The target is the molybdopterin synthase sulfur carrier subunit from Agaricomycetes.

Target sequence: MSQPDITVLYFAAASTATGLTEQLVTLPASQYPLSSLSGFLVSLHPDVGLDKILQSSQWSVNAEMVDNVEEVVLKGGEEVAVICPVSGG

Starting binder sequence: PSEAERDIVELARWSRRMLGQVEEAIATESAKTVYVKYRAAVNVIAAYRSLMYEKDYRQIAQQARDVAEAVRDSKYRGKALQEFKKLQ

Structure prediction before any mutation:
Amino acid sequence: MSQPDITVLYFAAASTATGLTEQLVTLPASQYPLSSLSGFLVSLHPDVGLDKILQSSQWSVNAEMVDNVEEVVLKGGEEVAVICPVSGG
Amino acid sequence: PSEAERDIVELARWSRRMLGQVEEAIATESAKTVYVKYRAAVNVIAAYRSLMYEKDYRQIAQQARDVAEAVRDSKYRGKALQEFKKLQ
Repeated sequence: MSQPDITVLYFAAASTATGLTEQLVTLPASQYPLSSLSGFLVSLHPDVGLDKILQSSQWSVNAEMVDNVEEVVLKGGEEVAVICPVSGG
Repeated sequence: PSEAERDIVELARWSRRMLGQVEEAIATESAKTVYVKYRAAVNVIAAYRSLMYEKDYRQIAQQARDVAEAVRDSKYRGKALQEFKKLQ
């Protein structure tokens, strides 16, 4: 139980693909790069098109938009939102 | 299918929290930093307008106006209010 949790929020296409509006996700490590999270989430939801959705998505952490994903390290307790584009609108 | 309805409700809740975070930043961050966060928040809210109930959107837009008006520096308050026009 040295592995921390985060809450992932899914909106729009990401919510449709996963069938979830939120998910409690146990991180694989106590210091986990946000840049690695997309691949991890895809592994939790295989074959639903989440990989393509996340490729075009922006991210927020604790309700703050992330400018550079590579500069963010998750420690546990964060709320991470997947902000995907709205199409057709 | 029922997840779509929860998505609409959760998006509005999240949007209110995002603006709340910007408002909290007024006390602790530079006005420029607050403005940058405000602009990012407004852009997301505007982009997701079609996914919100009209009532929720109106409340969120009012909150966004209140936050912009709370910016202490007159230059950045004006810039924030200009960004707010995207929600009208």

All structures and effects described here are computed predictions, and none has been confirmed by experiment.

## Mutant 1: Leu11, Trp14 and Arg17

Asparagine in place of Leu11, methionine in place of Trp14 and alanine in place of Arg17, all in the binder's first helix, are predicted to weaken binding. The comparison is always with the reference, the best design so far, here the starting binder. Leu11 rests on the target's Phe11, Trp14 covers its Leu9, Phe11, Ala81 and Ile83, and Arg17 forms a salt bridge with its Glu79. The mutant cannot be placed reliably, and no single substitution can be blamed.

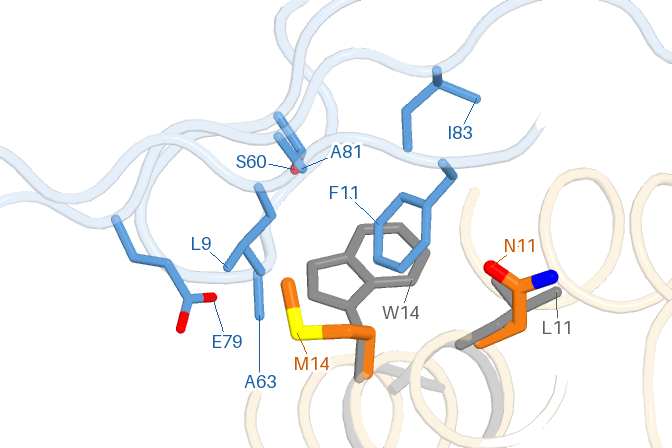
Methionine in place of Trp14 and asparagine in place of Leu11, overlaid on the reference pose, with old side chains gray, new ones orange and target residues, including Leu9, Phe11 and Ile83, blue. Here and below, any dashes link polar atoms that lie close in one sampled model; some don't hold up in repeat predictions, and the text doesn't count them.

## Mutant 2: Gln21

Arginine in place of Gln21, in the first helix, brings a large predicted gain. Glutamine only grazes the target's Asn62 and Ala63. Arginine hydrogen-bonds to the Asn62 backbone, lies along Ala63 and Glu64, and forms a salt bridge with Glu64. Although some packing shifts elsewhere, its reach and positive charge are the likely explanation. This mutant becomes the reference.

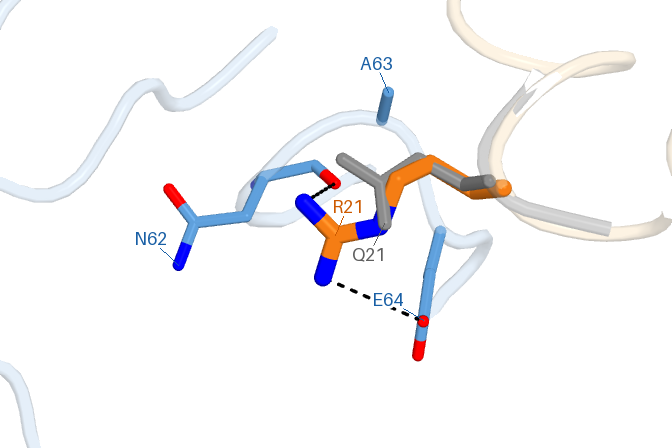
Arginine in place of Gln21, beside the target's Asn62, Ala63 and Glu64.

## Mutant 3: Asp7

With leucine in place of Asp7, in the first helix, predicted affinity is lower. Aspartate makes only glancing contact, whereas leucine settles against the target's Phe11 and Thr21. The added packing does not explain the loss, though this spot may prefer a polar group.

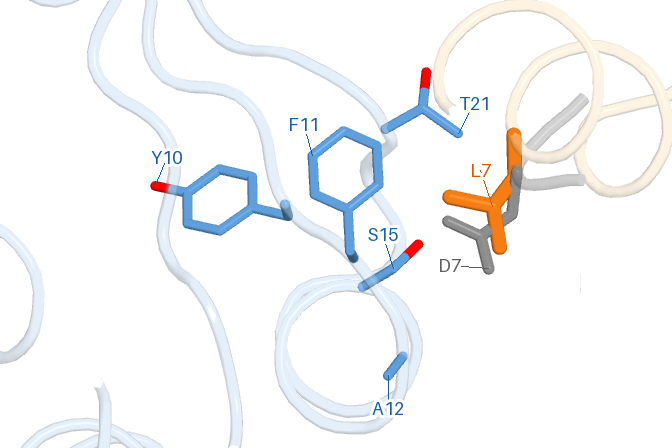
Leucine in place of Asp7, near the target's Phe11, Ser15 and Thr21.

## Mutant 4: Leu11

Alanine in place of Leu11 is computed to be strongly unfavorable. Leucine sits against the target's Phe11, and without it no dependable binding arrangement emerges. A methyl group is probably too short to cover that aromatic ring.

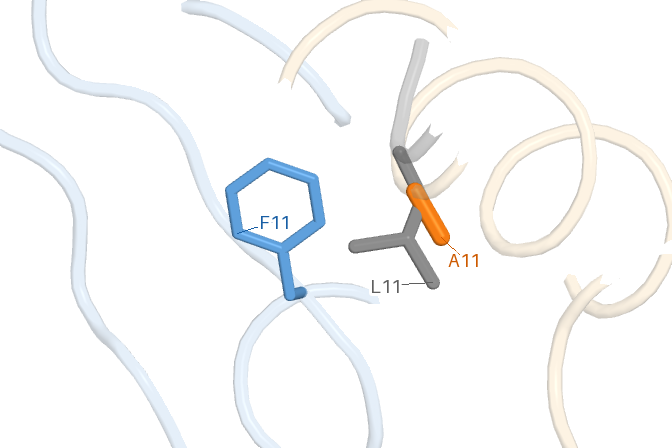
Alanine in place of Leu11, with the target's Phe11.

## Mutant 5: Arg6, Asp7 and Leu11

Asparagine in place of Arg6, lysine in place of Asp7 and tryptophan in place of Leu11 give a large predicted loss. Of the original three, only Leu11 makes firm contact, with the target's Phe11. Tryptophan may crowd that ring, but the mutant's placement is uncertain and the altered charges could also matter.

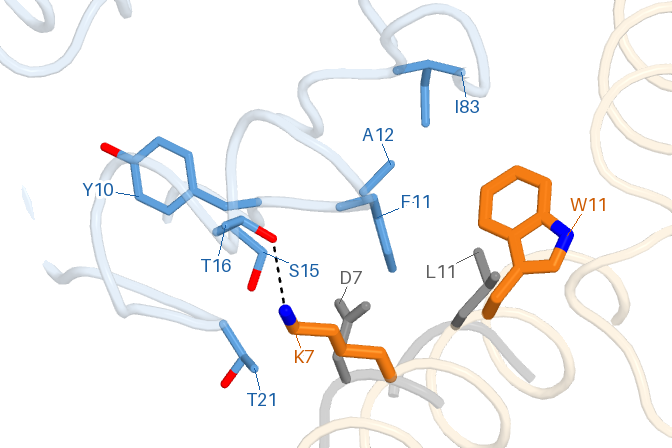
Lysine in place of Asp7 and tryptophan in place of Leu11, near the target's Phe11, Ser15 and Ile83.

## Mutant 6: Lys37 and Ala47

In the second helix, arginine in place of Lys37 and leucine in place of Ala47 have a negative predicted effect. Arginine preserves the salt bridge to the target's Glu64, and leucine meets the target's Val86, which alanine hardly reaches. These contacts offer no clear reason for the loss.

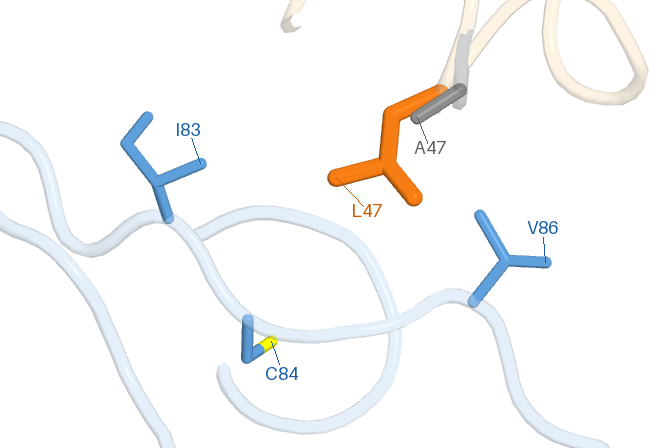
Leucine in place of Ala47, beside the target's Ile83, Cys84 and Val86.

## Mutant 7: Tyr48

Leucine in place of Tyr48, in the second helix, is predicted to weaken binding greatly. Tyrosine lies against the target's Phe11, Ile83 and Val86 and hydrogen-bonds to its Cys84 backbone. Leucine has neither the broad ring nor the hydroxyl, which may be why the mutant finds no convincing fit.

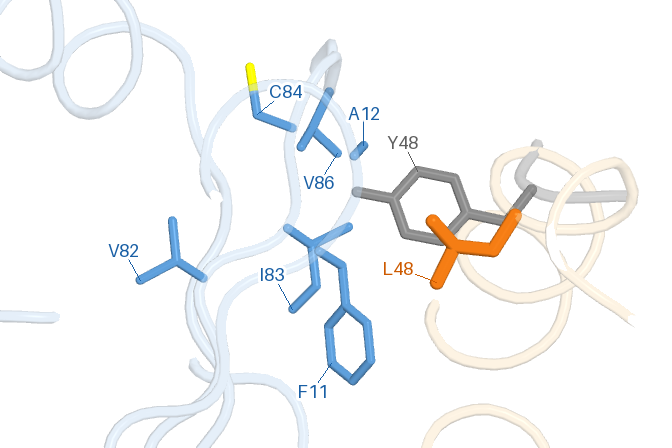
Leucine in place of Tyr48, among the target's Phe11, Ile83, Cys84 and Val86.

## Mutant 8: Glu10, Leu11 and Arg17

Glutamine in place of Glu10, tyrosine in place of Leu11 and lysine in place of Arg17 are together computed to be unfavorable. Glutamine removes a negative charge near the target's Glu22, touches its Phe11 and hydrogen-bonds to its Thr21 backbone. Tyrosine retains the Phe11 contact, and lysine the bridge to the target's Glu79. However, the binder's Val44 and Leu51 lose contact with the target's Ile83 and Ala12, respectively, so the cost may lie away from the substitutions.

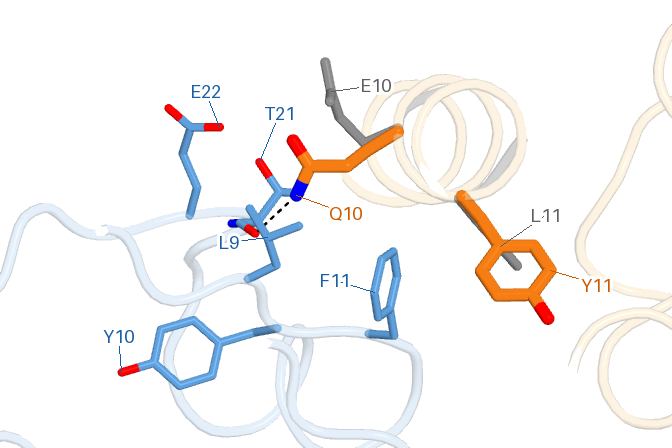
Glutamine in place of Glu10 and tyrosine in place of Leu11, near the target's Phe11, Thr21 and Glu22.

## Mutant 9: Ala47

Threonine in place of Ala47 lowers predicted affinity. Both residues merely brush the target's Val86, while the binder's Met18 loses contact with the target's Met65. Nothing at the substituted position clearly accounts for the result.

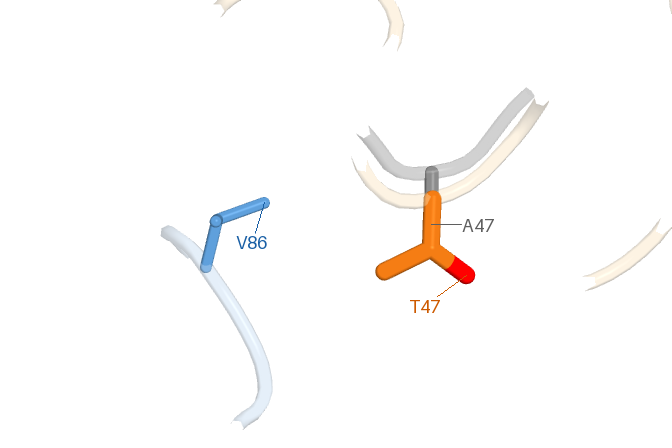
Threonine in place of Ala47, with the target's Val86.

## Mutant 10: Arg17

For tryptophan in place of Arg17, the predicted effect is strongly negative. Arginine pairs with the target's Glu79, which a neutral ring cannot do in the same way. Lost charge and added bulk are both plausible causes, but the modelled complex is too uncertain to separate them.

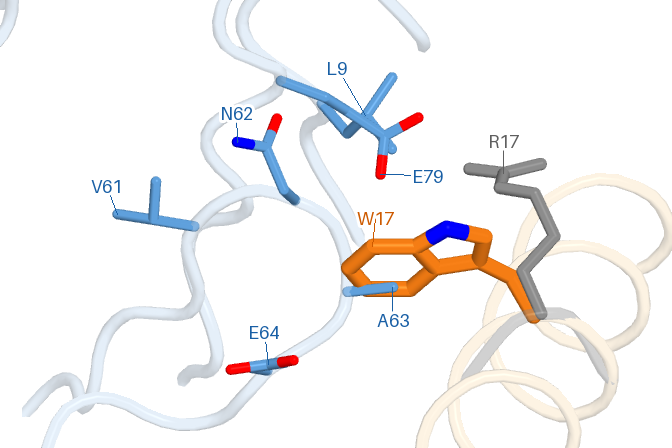
Tryptophan in place of Arg17, overlaid on the reference pose near the target's Asn62, Ala63 and Glu79.

## Mutant 11: Ala40

Tyrosine in place of Ala40, in the second helix, produces a large predicted loss. Alanine fits against the target's Met65, and the mutant has no trustworthy placement. The helix probably passes too close to the target here to admit a large ring.

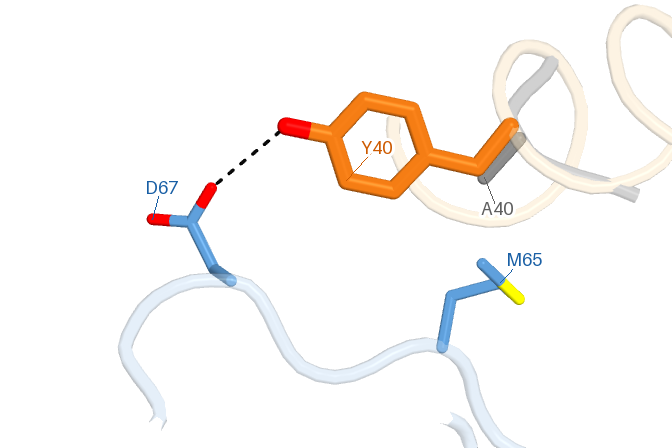
Tyrosine in place of Ala40, beside the target's Met65 and Asp67.

## Mutant 12: Glu10 and Trp14

With glutamine in place of Glu10 and phenylalanine in place of Trp14, predicted affinity is much higher. Glutamine touches the target's Phe11 and presumably relieves repulsion from its Glu22. The smaller ring at position 14 keeps the target's Phe11, Ala81 and Ile83 as neighbors and trades Leu9 for Ser60 and Ala63. Neither substitution is tested alone, so the credit cannot be divided. Both enter the reference.

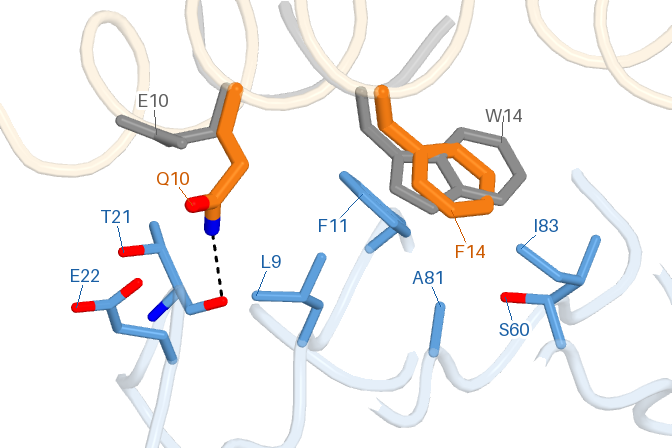
Phenylalanine in place of Trp14 and glutamine in place of Glu10, with the target's Phe11, Glu22, Ser60 and Ile83.

## Mutant 13: Met18 and Leu51

Histidine in place of Met18, in the first helix, and arginine in place of Leu51, in a loop, are computed to be highly unfavorable. Methionine spans the target's Ala63 and Met65, but histidine reaches only Met65, which also loses contact with the binder's Val44. Arginine, like leucine, touches the target's Ala12. Poorer nonpolar packing around Met65 may contribute, though either substitution could be responsible.

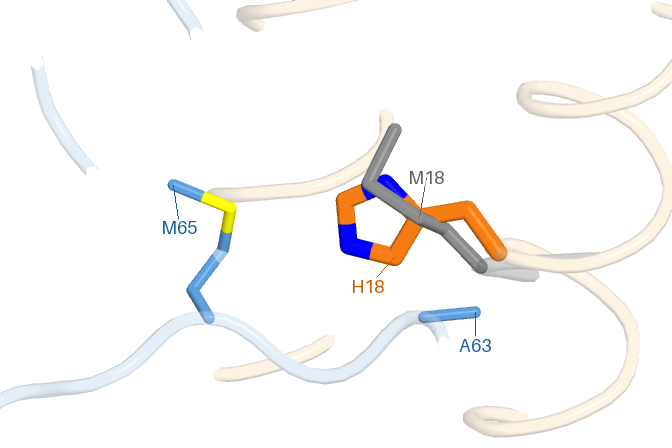
Histidine in place of Met18, beside the target's Ala63 and Met65.

## Mutant 14: Tyr48

Tryptophan in place of Tyr48 is predicted to weaken binding. The new ring meets the target's Phe11 and Ile83 but gives up Val86 and the hydrogen bond to the Cys84 backbone. Alongside the larger loss with leucine, this suggests that both the ring and the hydroxyl of tyrosine matter.

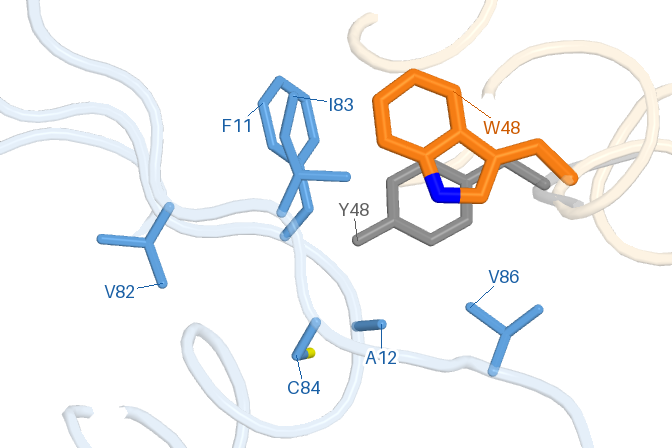
Tryptophan in place of Tyr48, among the target's Phe11, Ile83, Cys84 and Val86.

## Mutant 15: Asp7

Glutamate in place of Asp7 has a positive predicted effect. Where aspartate skims the surface, glutamate lies against the target's Phe11 and hydrogen-bonds to its Ala12 backbone and to Ser15. One extra methylene apparently brings the same charge within bonding distance, supplying polar contacts that leucine cannot. Glu7 joins the reference.

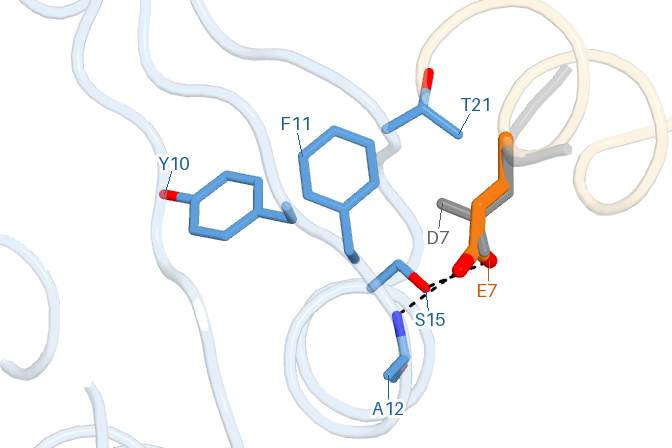
Glutamate in place of Asp7, near the target's Phe11, Ala12 and Ser15.

## Mutant 16: Glu3, Phe14 and Ala47

Glutamine in place of Glu3, tyrosine in place of Phe14 and methionine in place of Ala47 yield a predicted gain. Early in the first helix, where glutamate makes little contact, glutamine hydrogen-bonds to the side chain and backbone of the target's Ser15 and rests on its Gly19 and Leu20.

Tyrosine, with its added hydroxyl, bonds to the target's Ser60 and Ala63 backbone, while its packing shifts from Phe11 and Ile83 to Leu9 and Glu79. Methionine extends to the target's Pro85 and Val86, and the binder's Arg13 gains a salt bridge with Glu79. Any of these could contribute, and all three substitutions pass into the reference.

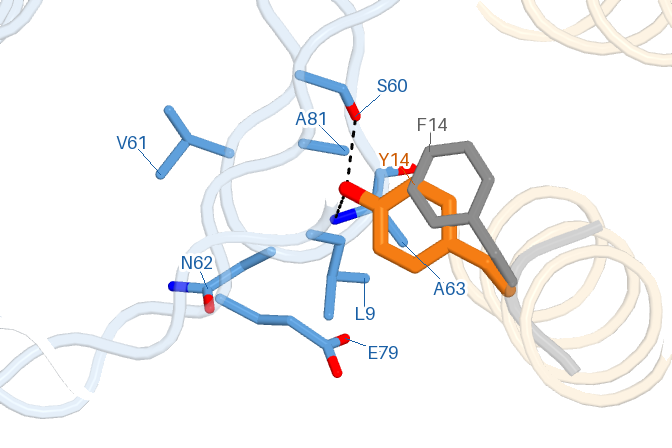
Tyrosine in place of Phe14, with the target's Leu9, Ser60, Ala63 and Glu79.

## Mutant 17: Glu7

Arginine in place of Glu7 is computed to be unfavorable. It still bonds to the target's Ser15 but lacks glutamate's contacts with Phe11 and the Ala12 backbone. The binder's Gln3 also loses its bonds to Ser15, suggesting that the two side chains compete for one partner.

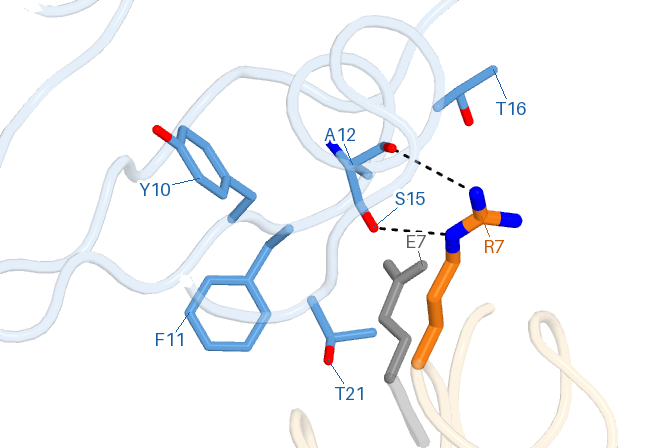
Arginine in place of Glu7, near the target's Phe11, Ala12 and Ser15.

## Mutant 18: Tyr14 and Ala40

With glutamine in place of Tyr14 and isoleucine in place of Ala40, predicted affinity is far lower. The binder sits differently: residue 14 leaves the target's Ser60 and Ala63 for Tyr10, Phe11 and Thr21, and residue 40 leaves the target's Met65 for Asn62, Ala63 and Glu79. Removing the ring, enlarging the alanine, or both may undermine the original arrangement.

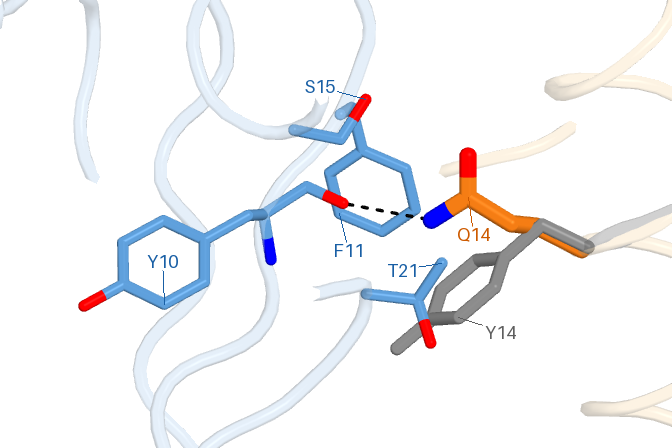
Glutamine in place of Tyr14, with the reference binder overlaid on the new pose near the target's Tyr10, Phe11 and Thr21.

## Mutant 19: Gln3

Phenylalanine in place of Gln3 leaves predicted affinity essentially unchanged. The hydrogen bonds to the target's Ser15 disappear, and the ring lies across its Ser15, Gly19, Leu20 and Thr21. Broader packing may offset the lost bonds. The reference keeps glutamine.

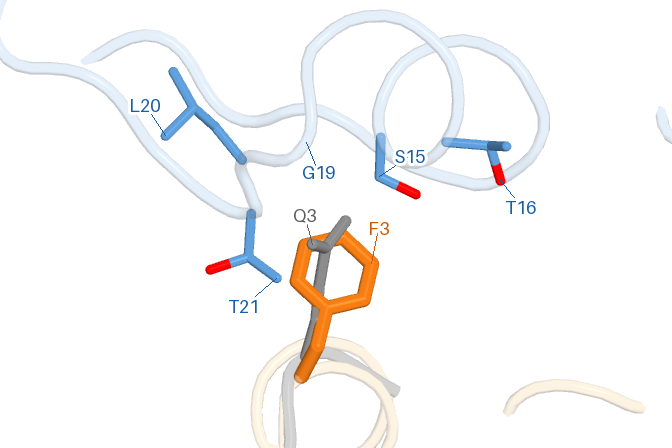
Phenylalanine in place of Gln3, beside the target's Ser15, Gly19, Leu20 and Thr21.

## What the predictions favor

The best design overall is mutant 16, with a confidently modelled interface and much higher predicted affinity than the starting binder. It differs from the start by carrying Gln3, Glu7, Gln10, Tyr14, Arg21 and Met47.

Final binder sequence: PSQAEREIVQLARYSRRMLGRVEEAIATESAKTVYVKYRAAVNVIAMYRSLMYEKDYRQIAQQARDVAEAVRDSKYRGKALQEFKKLQ

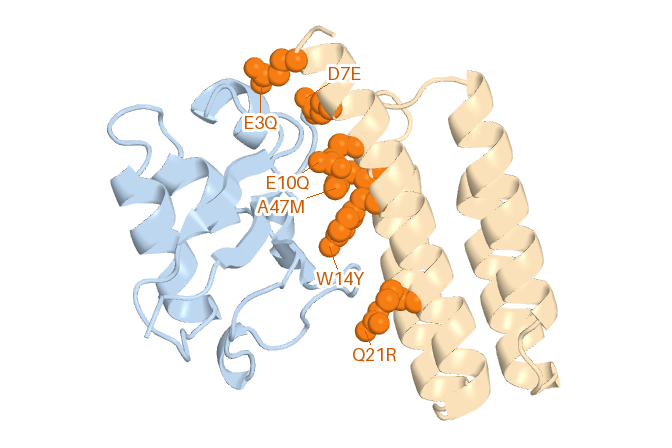
The whole final complex, with the target pale blue, the binder pale orange and side chains that differ from the start as orange spheres.

The predictions favor a closely fitted nonpolar center over the target's Phe11, Ile83 and Met65. On the binder, that means leucine at 11, methionine at 18, a small residue at 40, valine at 44, and tyrosine at 48 to bond with the target's Cys84 backbone. Position 14 suits an aromatic ring, with phenylalanine and tyrosine each appearing in favorable combinations.

Around this center, they favor polar side chains with the reach and charge to match the target: arginine at 21 for its Glu64, a positive residue at 17 for its Glu79, and glutamate at 7 for its Ala12 backbone and Ser15. Neutral glutamine at 10 and methionine at 47 are supported only in combination with other substitutions, while position 3 accepts glutamine or phenylalanine.

They disfavor shrinking the binder's Leu11, exchanging Tyr48 for leucine or tryptophan, putting a bulky ring at 17 or 40, and using leucine or arginine at 7 or threonine at 47. Extra nonpolar contact alone does not ensure higher predicted affinity.